Engineer: The target is Hfq, a bacterial RNA-binding protein, and the binder is an antibody Fv.

Target sequence: MAEKFNLQDRFLNLLRVNRIEVKIYLEGGFQTKGMVKSFDNFTVLLEDGQEQTLVYKHAIKMMVPQKYVKLTNTSGKKED

Starting design: VH: QVQLQESGPGLVKPSETLSLTCTVSGFSVSGQDWHWVRQAPGKGLEWLGVIQYHRRTTYNTPFTSRLTISVDTSKNQFSLKLSSVTAADTAVYYCARELAWYFDHWGQGTLVTVSS VL: EIVLTQSPDFQSVTPKEKVTITCRASQSVSYNLHWYQQKPDQSPKLLIKHISTLQSGIPSRFSGSGSGTDFTLTINSLEAEDAATYYCQQYSNNIITFGQGTKLEIK

Folding the sequences together gives this model.
């Protein structure tokens, strides 16, 4: 059982289900933005209008949501 | 160091087109969102519009019919054209870089006067 | 459109005093509420991002707070160099708006 609390995946899922736009800052100073449509262990699929961008997680420097993301549905609040 | 510098004519005649260029140094113009903001003498800041990293533009509603923002990657510049100007368009024009939904760098501003 | 209304429009202040500037939004604004300082004949400078996060290089006497529709910029011990005009800014629905500005002058 390698399943551990993953803050990044929790954050991405909250962005996706709550339909919160996110700006993703990449290595090299580039940015992209959009709605999180889907993600897996290695990638995030963003949509911005009719445009799609598949972003590799390892290239992500930071993510800034357009709206505050509540993590209150995670019981305990402890960061493991 | 990221630096932004506005340039263009300081005087424009009514009904003509105001044209300004922002030269970006210390950072690539590609991959970022770039804004124009203006300030009439003695007045507050007014957002004009943005050209986004994928070249889509969004303009503030009063300007949608008159404003064009564009990018020239070969010169590392972005530009503003505002057509059919009147005295009401007299202002200091600023270019700005957006980071995380706020403006982290501003040009020094250039005054454009619309007068016959 | 979200209208940002600042209060006061103008304030004459004494050094070392605590100054409070408010920004009221016509609709609820999440955390994309930012504050800028503009000194005479200068371009605006970012002070506070995302309601309360101080920009690098900004003195700790500046602070921001608020939520929903009501936001506050505080200068805890005013310095003479703080004479400037202050603007709040929001980003919502792909539209940016600024407050009308609050001018601070030294008595």
């Amino acid at each position: 059982m390698a399943e551990k609390f993953n803050l990044q995946d929790r954050f991405l899922n909250l962005l996706r289900v709550n339909r919160i736009e996110v700006k993703i800052y990449l290595e090299g100073g580039f940015q992209t933005k959009g709605m999180v449509k889907s993600f897996d262990n290695f990638t995030v699929l963003l949509e911005d209008g009719q445009e799609q961008t598949l972003v590799y997680k390892h290239a992500i420097k930071m993510m800034v949501p357009q709206k505050y993301v509540k993590l209150t549905n995670t019981s305990g609040k402890k960061e493991d | 160091q990221v630096q932004l510098q506005e340039s263009g004519p300081g005087l424009v005649k009514p009904s003509e087109t105001l044209s300004l260029t922002c030269t970006v140094s210390g950072f690539s113009v590609s991959g970022q969102d770039w804004h124009w903001v203006r300030q009439a003498p003695g007045k507050g800041l007014e957002w004009l519009g943005v050209i986004q990293y994928h070249r889509r533009t969004t303009y503030n509603t009063p300007f949608t019919s008159r404003l064009t923002i564009s990018v020239d990657t070969s010169k590392n510049q972005f530009s503003l054209k505002l057509s059919s100007v009147t005295a009401a368009d007299t202002a200091v024009y600023y270019c700005a870089r957006e980071l995380a939904w706020y403006f982290d760098h501003w040009g020094q501003g250039t005054l454009v006067t619309v007068s016959s | 459109e979200i209208v940002l209304t600042q209060s006061p429009d103008f304030q004459s202040v004494t050094p070392k005093e605590k100054v409070t500037i408010t920004c009221r939004a016509s609709q609820s604004v999440s955390y994309n509420l930012h504050w800028y300082q503009q000194k005479p004949d200068q371009s605006p400078k970012l002070l506070i991002k995302h309601i309360s996060t101080l920009q690098s290089g900004i003195p700790s006497r500046f602070s921001g707070s608020g939520s929903g529709t009501d936001f506050t910029l505080t200068i805890n011990s005013l310095e003479a160099e703080d004479a400037a005009t202050y603007y709040c800014q929001q980003y919502s629905n792909n539209i940016i708006t600024f407050g009308q500005g609050t001018k601070l002058e030294i008595k």

Where does the antibody sit?

Analyst: It covers strands carrying target K23, Y25, Q31 to K33 and M62 to P65, plus the loop from Q66 to Y68. All structures and outcomes here come from computation, not measurement. Numbering is sequential along each chain; binder residues are marked VH or VL, and the others are the target's.

Engineer: The first step is VH L99F, in CDR-H3. What happens?

Analyst: Predicted affinity increases, and the change is kept. Leucine rests against target Y25, while phenylalanine reaches both Y25 and M62, and nearby VH W101 gains packing with V64. The larger ring probably covers this hydrophobic patch more fully.

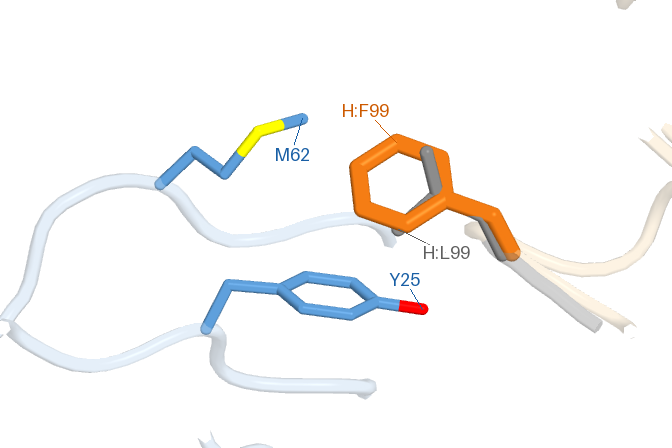
VH L99F beside target Y25 and M62, with the old side chain gray, the new one orange and target residues blue. Dashes in these pictures mark polar contacts in a single prediction; a bond that most other predictions lack is treated as absent in the text.

Engineer: What about VH A100L, next door?

Analyst: That is expected to hurt, so alanine stays. Alanine touches target V64 and hydrogen-bonds to Y25 through its backbone. Leucine adds contact with K23 and M62, but its backbone bond switches to Q31, and VH Y53, VH H54 and VH W101 lose hydrogen bonds. The extra bulk may displace the surrounding loops.

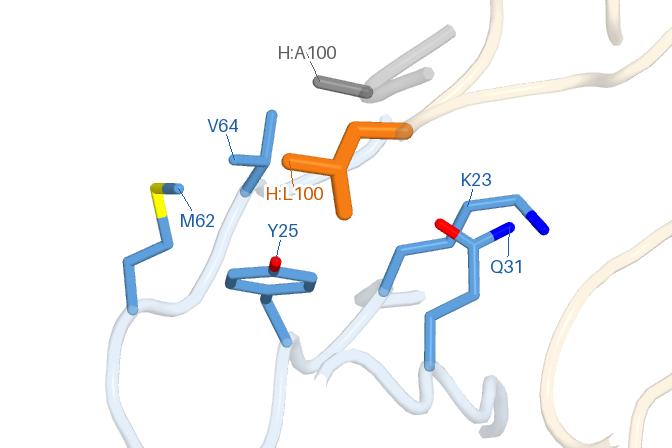
VH A100L with target K23, Y25, Q31, M62 and V64.

Engineer: And VL Y31I, in CDR-L1?

Analyst: Predicted affinity decreases, and the change is dropped. Tyrosine lies along target P65 to Y68 and hydrogen-bonds to the P65 backbone. Isoleucine reaches only K67 and Y68, and VH W101 also loses contacts with V64 and P65. The tyrosine seems to help seat both chains against this stretch.

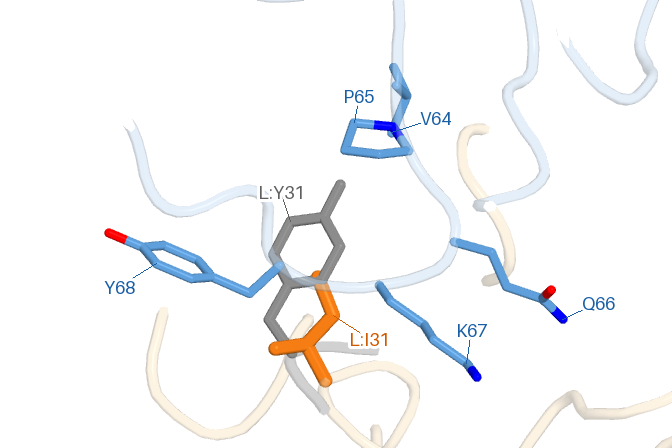
VL Y31I with target V64 to Y68.

Engineer: How does VH A100W fare?

Analyst: It is expected to reduce affinity greatly and is set aside. No reliable pose emerges, so there are no new contacts to compare with alanine's at target Y25 and V64. Taken with the leucine result, this suggests there is little room here.

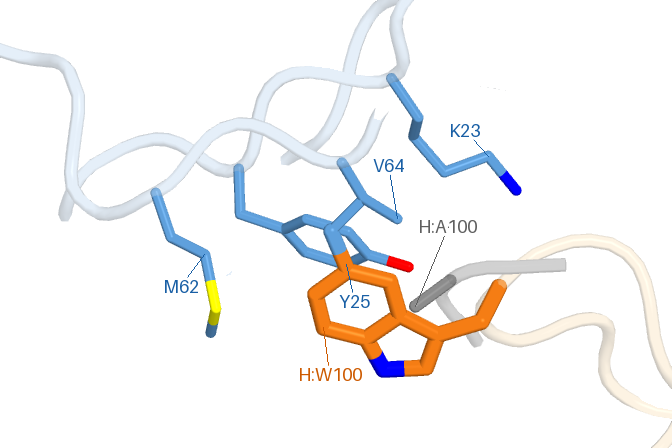
VH A100W with target K23, Y25, M62 and V64.

Engineer: What does VH W101D do?

Analyst: Predicted affinity decreases sharply, so it is not kept. Tryptophan spreads across target E21, K23 and V64 to Q66, bonding to the backbones of V64 and P65. With aspartate, the complex cannot be placed confidently. A short, charged side chain presumably cannot replace that broad surface.

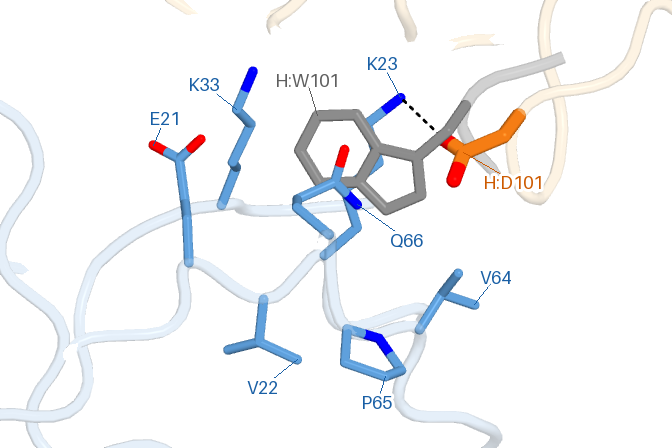
VH W101D with target E21 to K23, K33 and V64 to Q66.

Engineer: And VH W101E?

Analyst: This too is expected to hurt badly, leaving the best design so far unchanged. Again the pose is uncertain. Glutamate is longer than aspartate, but any attraction to target K23 apparently cannot make up for losing the ring.

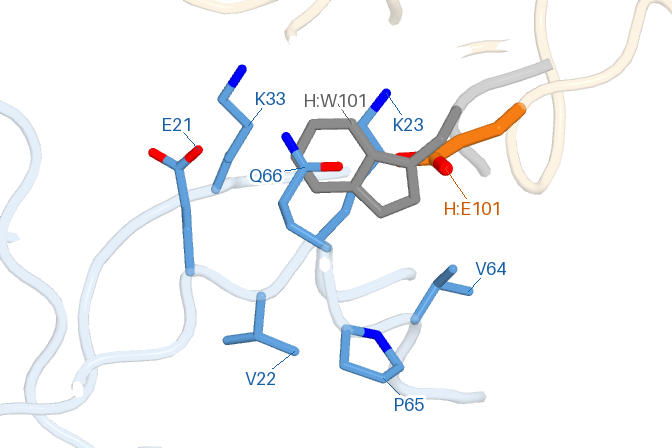
VH W101E with target E21 to K23, K33 and V64 to Q66.

Engineer: The next step is VL N93Q, in CDR-L3. What follows?

Analyst: Predicted affinity stays about level, and asparagine remains. Both amides only graze target Q66. A hydrogen bond appears between VH D33 and target Q31, without evident benefit.

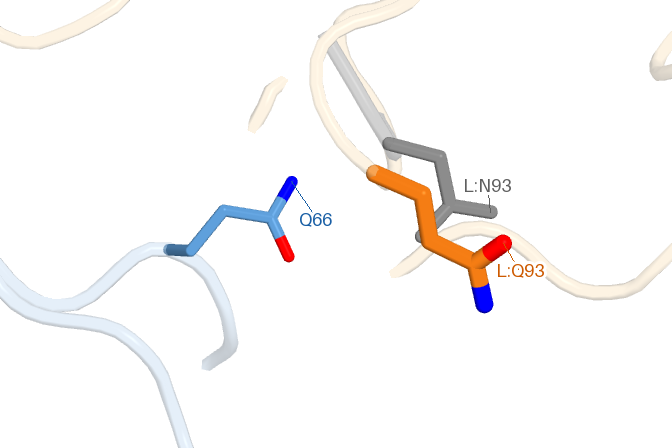
VL N93Q with target Q66.

Engineer: What about VH W101Y?

Analyst: It is expected to enhance affinity, and joins VH L99F in the best design so far. Tyrosine gives up target E21 but still lies against K23 and V64 to Q66. It keeps the bond to the V64 backbone and trades the P65 backbone for that of Q66. VL Y91 gains a bond to K33 and packing with Q66, and the VL N93 backbone bonds to Q66, though VL Y31 loses touch with that residue. The smaller ring may let CDR-L3 settle closer.

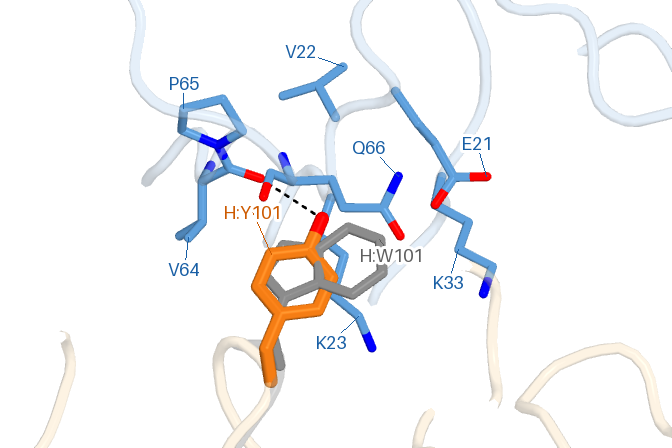
VH W101Y with target E21 to K23, K33 and V64 to Q66.

Engineer: How about VH S30L, in CDR-H1?

Analyst: Little difference in affinity is predicted, so serine stays. Leucine rests on target F30, which serine only brushes, and VL Y31 regains contact with Q66. The added packing seems to count for little.

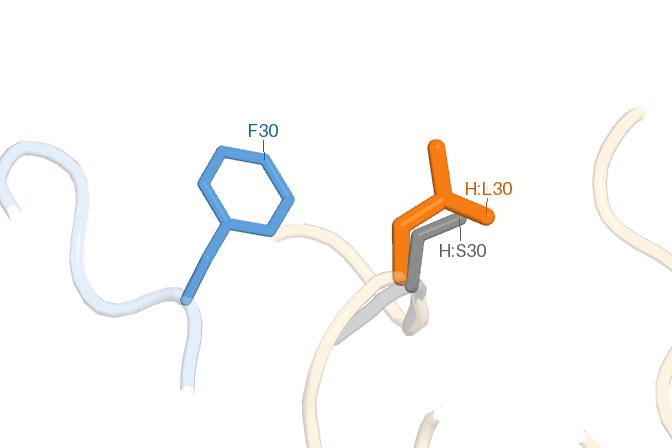
VH S30L with target F30.

Engineer: What happens with VH Q32V/D33L?

Analyst: Predicted affinity decreases steeply, and neither change is kept. VH Q32 hydrogen-bonds to the target G29 backbone, and VH D33 forms a salt bridge with K23. Hydrophobic replacements can make neither interaction, which may explain the result, but there is no dependable pose and their effects cannot be separated.

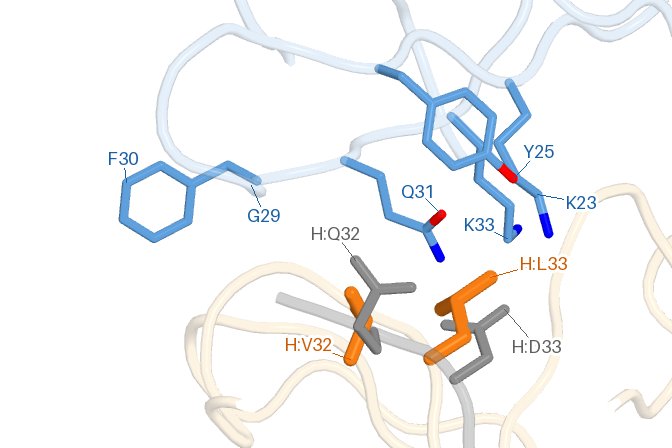
VH Q32V/D33L with target K23, Y25, G29 to Q31 and K33.

Engineer: And VH Y53L/Y101L?

Analyst: The pair is expected to reduce affinity and is discarded. In CDR-H2, VH Y53 lies along target Q31 to K33, bonding to T32 and the K33 backbone; leucine merely touches T32. VH L101 keeps some packing but loses P65 and the backbone bonds to V64 and Q66. VH H54 loses its bond to D48, while VL Y91 exchanges its K33 and Q66 contacts for a bond to K23. Lost hydrogen bonding is a plausible cause, though neither change can be singled out.

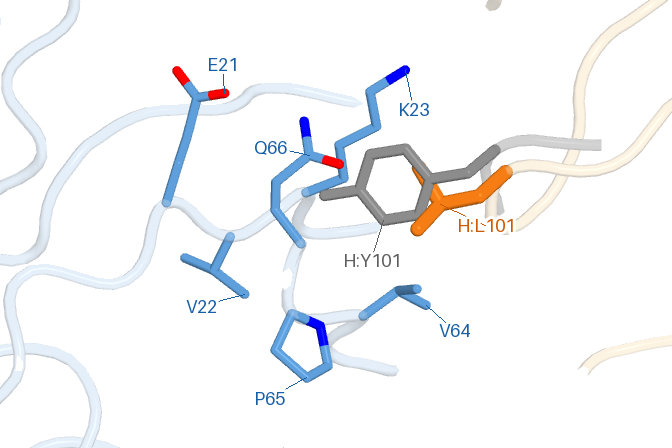
VH Y101L with target E21 to K23 and V64 to Q66.

Engineer: What does VL Y31I/N94S give?

Analyst: A large decrease in predicted affinity, so both are left behind. Isoleucine keeps the packing with target P65, K67 and Y68 but lacks tyrosine's bond to the P65 backbone. VL N94 bonds to K33, whereas serine makes no lasting contact. VH G31 loses its backbone pairing with Q31, and VH Y101 its V64 bond and P65 packing, despite new bonds to E21 and Q66 across the interface. VL Y31I alone is unfavorable in an earlier design, so it probably contributes, but its share here is unknown.

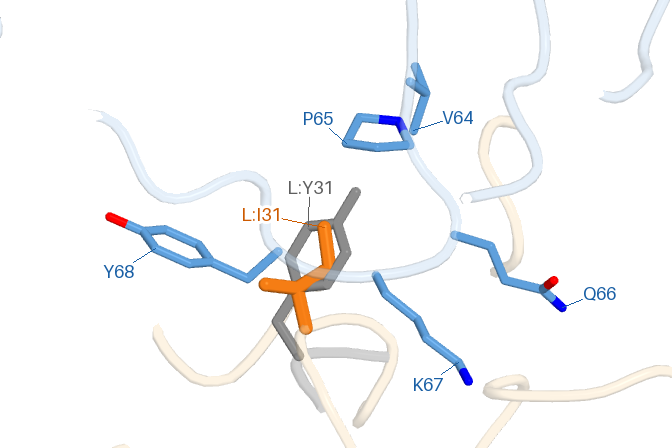
VL Y31I with target V64 to Y68.

Engineer: How does VH S28Y compare?

Analyst: It is expected neither to help nor to hurt appreciably, and is not adopted. Serine has no steady partner, and tyrosine only skims target F30, while VL Y31 regains Q66. As with VH S30L, extra bulk near F30 appears to offer little.

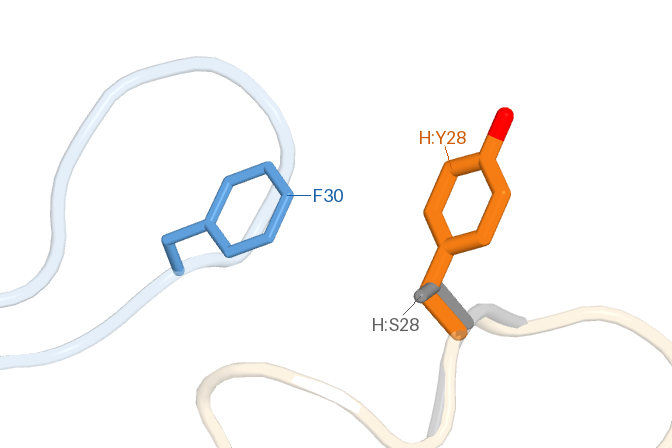
VH S28Y with target F30.

Engineer: What about VH F99V?

Analyst: Predicted affinity decreases, so phenylalanine stays. Valine still meets target Y25 but misses M62, and VH Y101 loses its bond to the Q66 backbone. Leucine also falls short of M62, which supports the idea that spanning both residues matters.

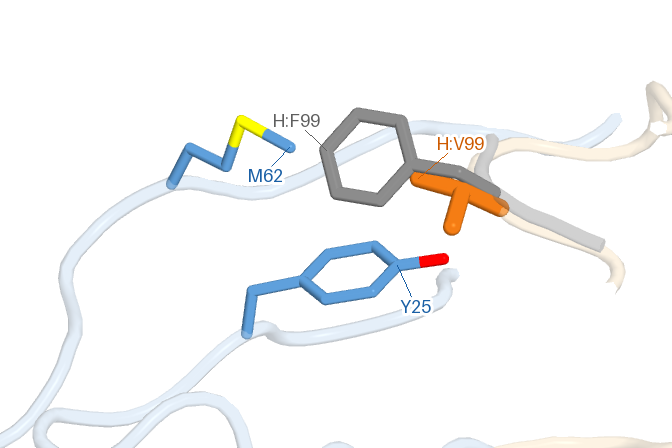
VH F99V with target Y25 and M62.

Engineer: And VH Q32Y/A100E?

Analyst: Together they are expected to hurt severely, and are rejected. The original residues contact target G29, Y25 and V64; the variant has no trustworthy pose. Crowding by glutamate would fit the other results at VH position 100, but its charge or the loss of VH Q32 could also be responsible.

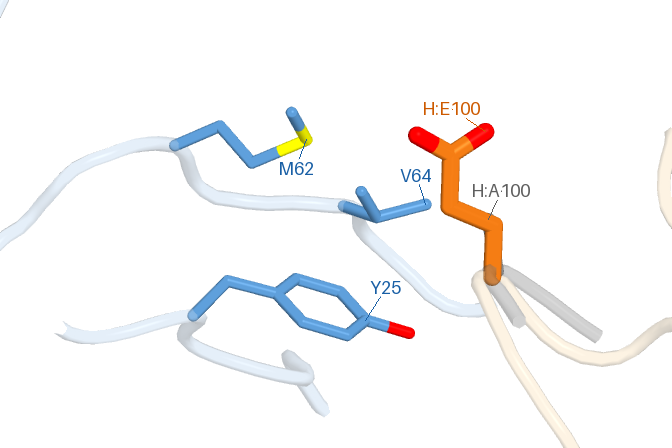
VH A100E with target Y25, M62 and V64.

Engineer: What happens with VH Y53Q/VL S92D?

Analyst: This pair is expected to help, and both are carried forward. Glutamine gives up tyrosine's packing but keeps the bonds to target T32 and the K33 backbone, adding one to D48. VL S92 hardly reaches Q66, whereas aspartate forms a salt bridge with K67. The bonds from VH H54 to D48 and VL Y91 to K33 disappear. The new polar contacts plausibly outweigh those losses, although neither change is assessed alone.

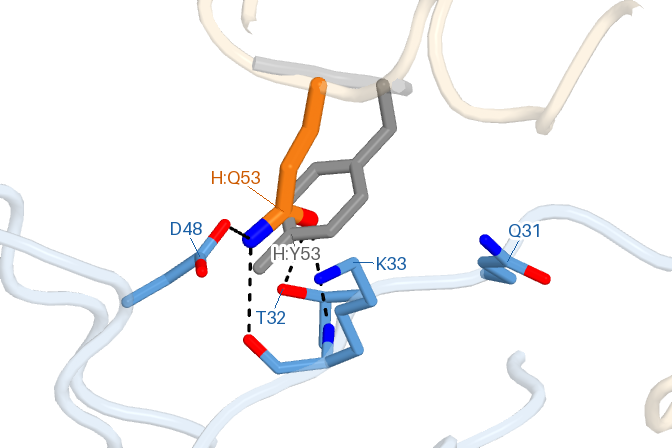
VH Y53Q with target Q31 to K33 and D48, the old binder laid onto the new pose.

Engineer: Which design is best overall?

Analyst: The one combining VH Y53Q/L99F/W101Y with VL S92D. Its predicted affinity is far higher than the starting design's, and its interface is modelled confidently.

Final design: VH: QVQLQESGPGLVKPSETLSLTCTVSGFSVSGQDWHWVRQAPGKGLEWLGVIQQHRRTTYNTPFTSRLTISVDTSKNQFSLKLSSVTAADTAVYYCAREFAYYFDHWGQGTLVTVSS VL: EIVLTQSPDFQSVTPKEKVTITCRASQSVSYNLHWYQQKPDQSPKLLIKHISTLQSGIPSRFSGSGSGTDFTLTINSLEAEDAATYYCQQYDNNIITFGQGTKLEIK

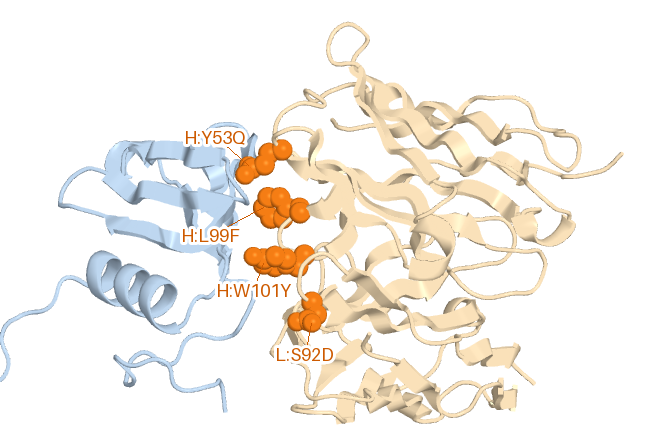
The whole final complex, with the target pale blue, the binder pale orange and side chains that differ from the start as orange spheres.

Engineer: So what does this target want from a binder?

Analyst: The predictions favor a small residue between aromatic rings in CDR-H3: VH F99 spanning target Y25 and M62, VH A100 against V64, and VH Y101 against K23 and V64 to Q66. Around these, they favor polar partners. VH D33 and VH E98 pair with K23, VH R56 pairs with D48, and VH Q32 and VL Y31 bond to the target backbone. VH Q53 beside T32 and D48 and acidic VL D92 beside K67 are supported as a pair.

They disfavor bulk at VH 100, acids at VH 101, smaller aliphatic residues at VH 99, isoleucine at VL 31, and making VH 32 and VH 33 hydrophobic together. Larger side chains at VH 28, VH 30 or VL 93 make little predicted difference.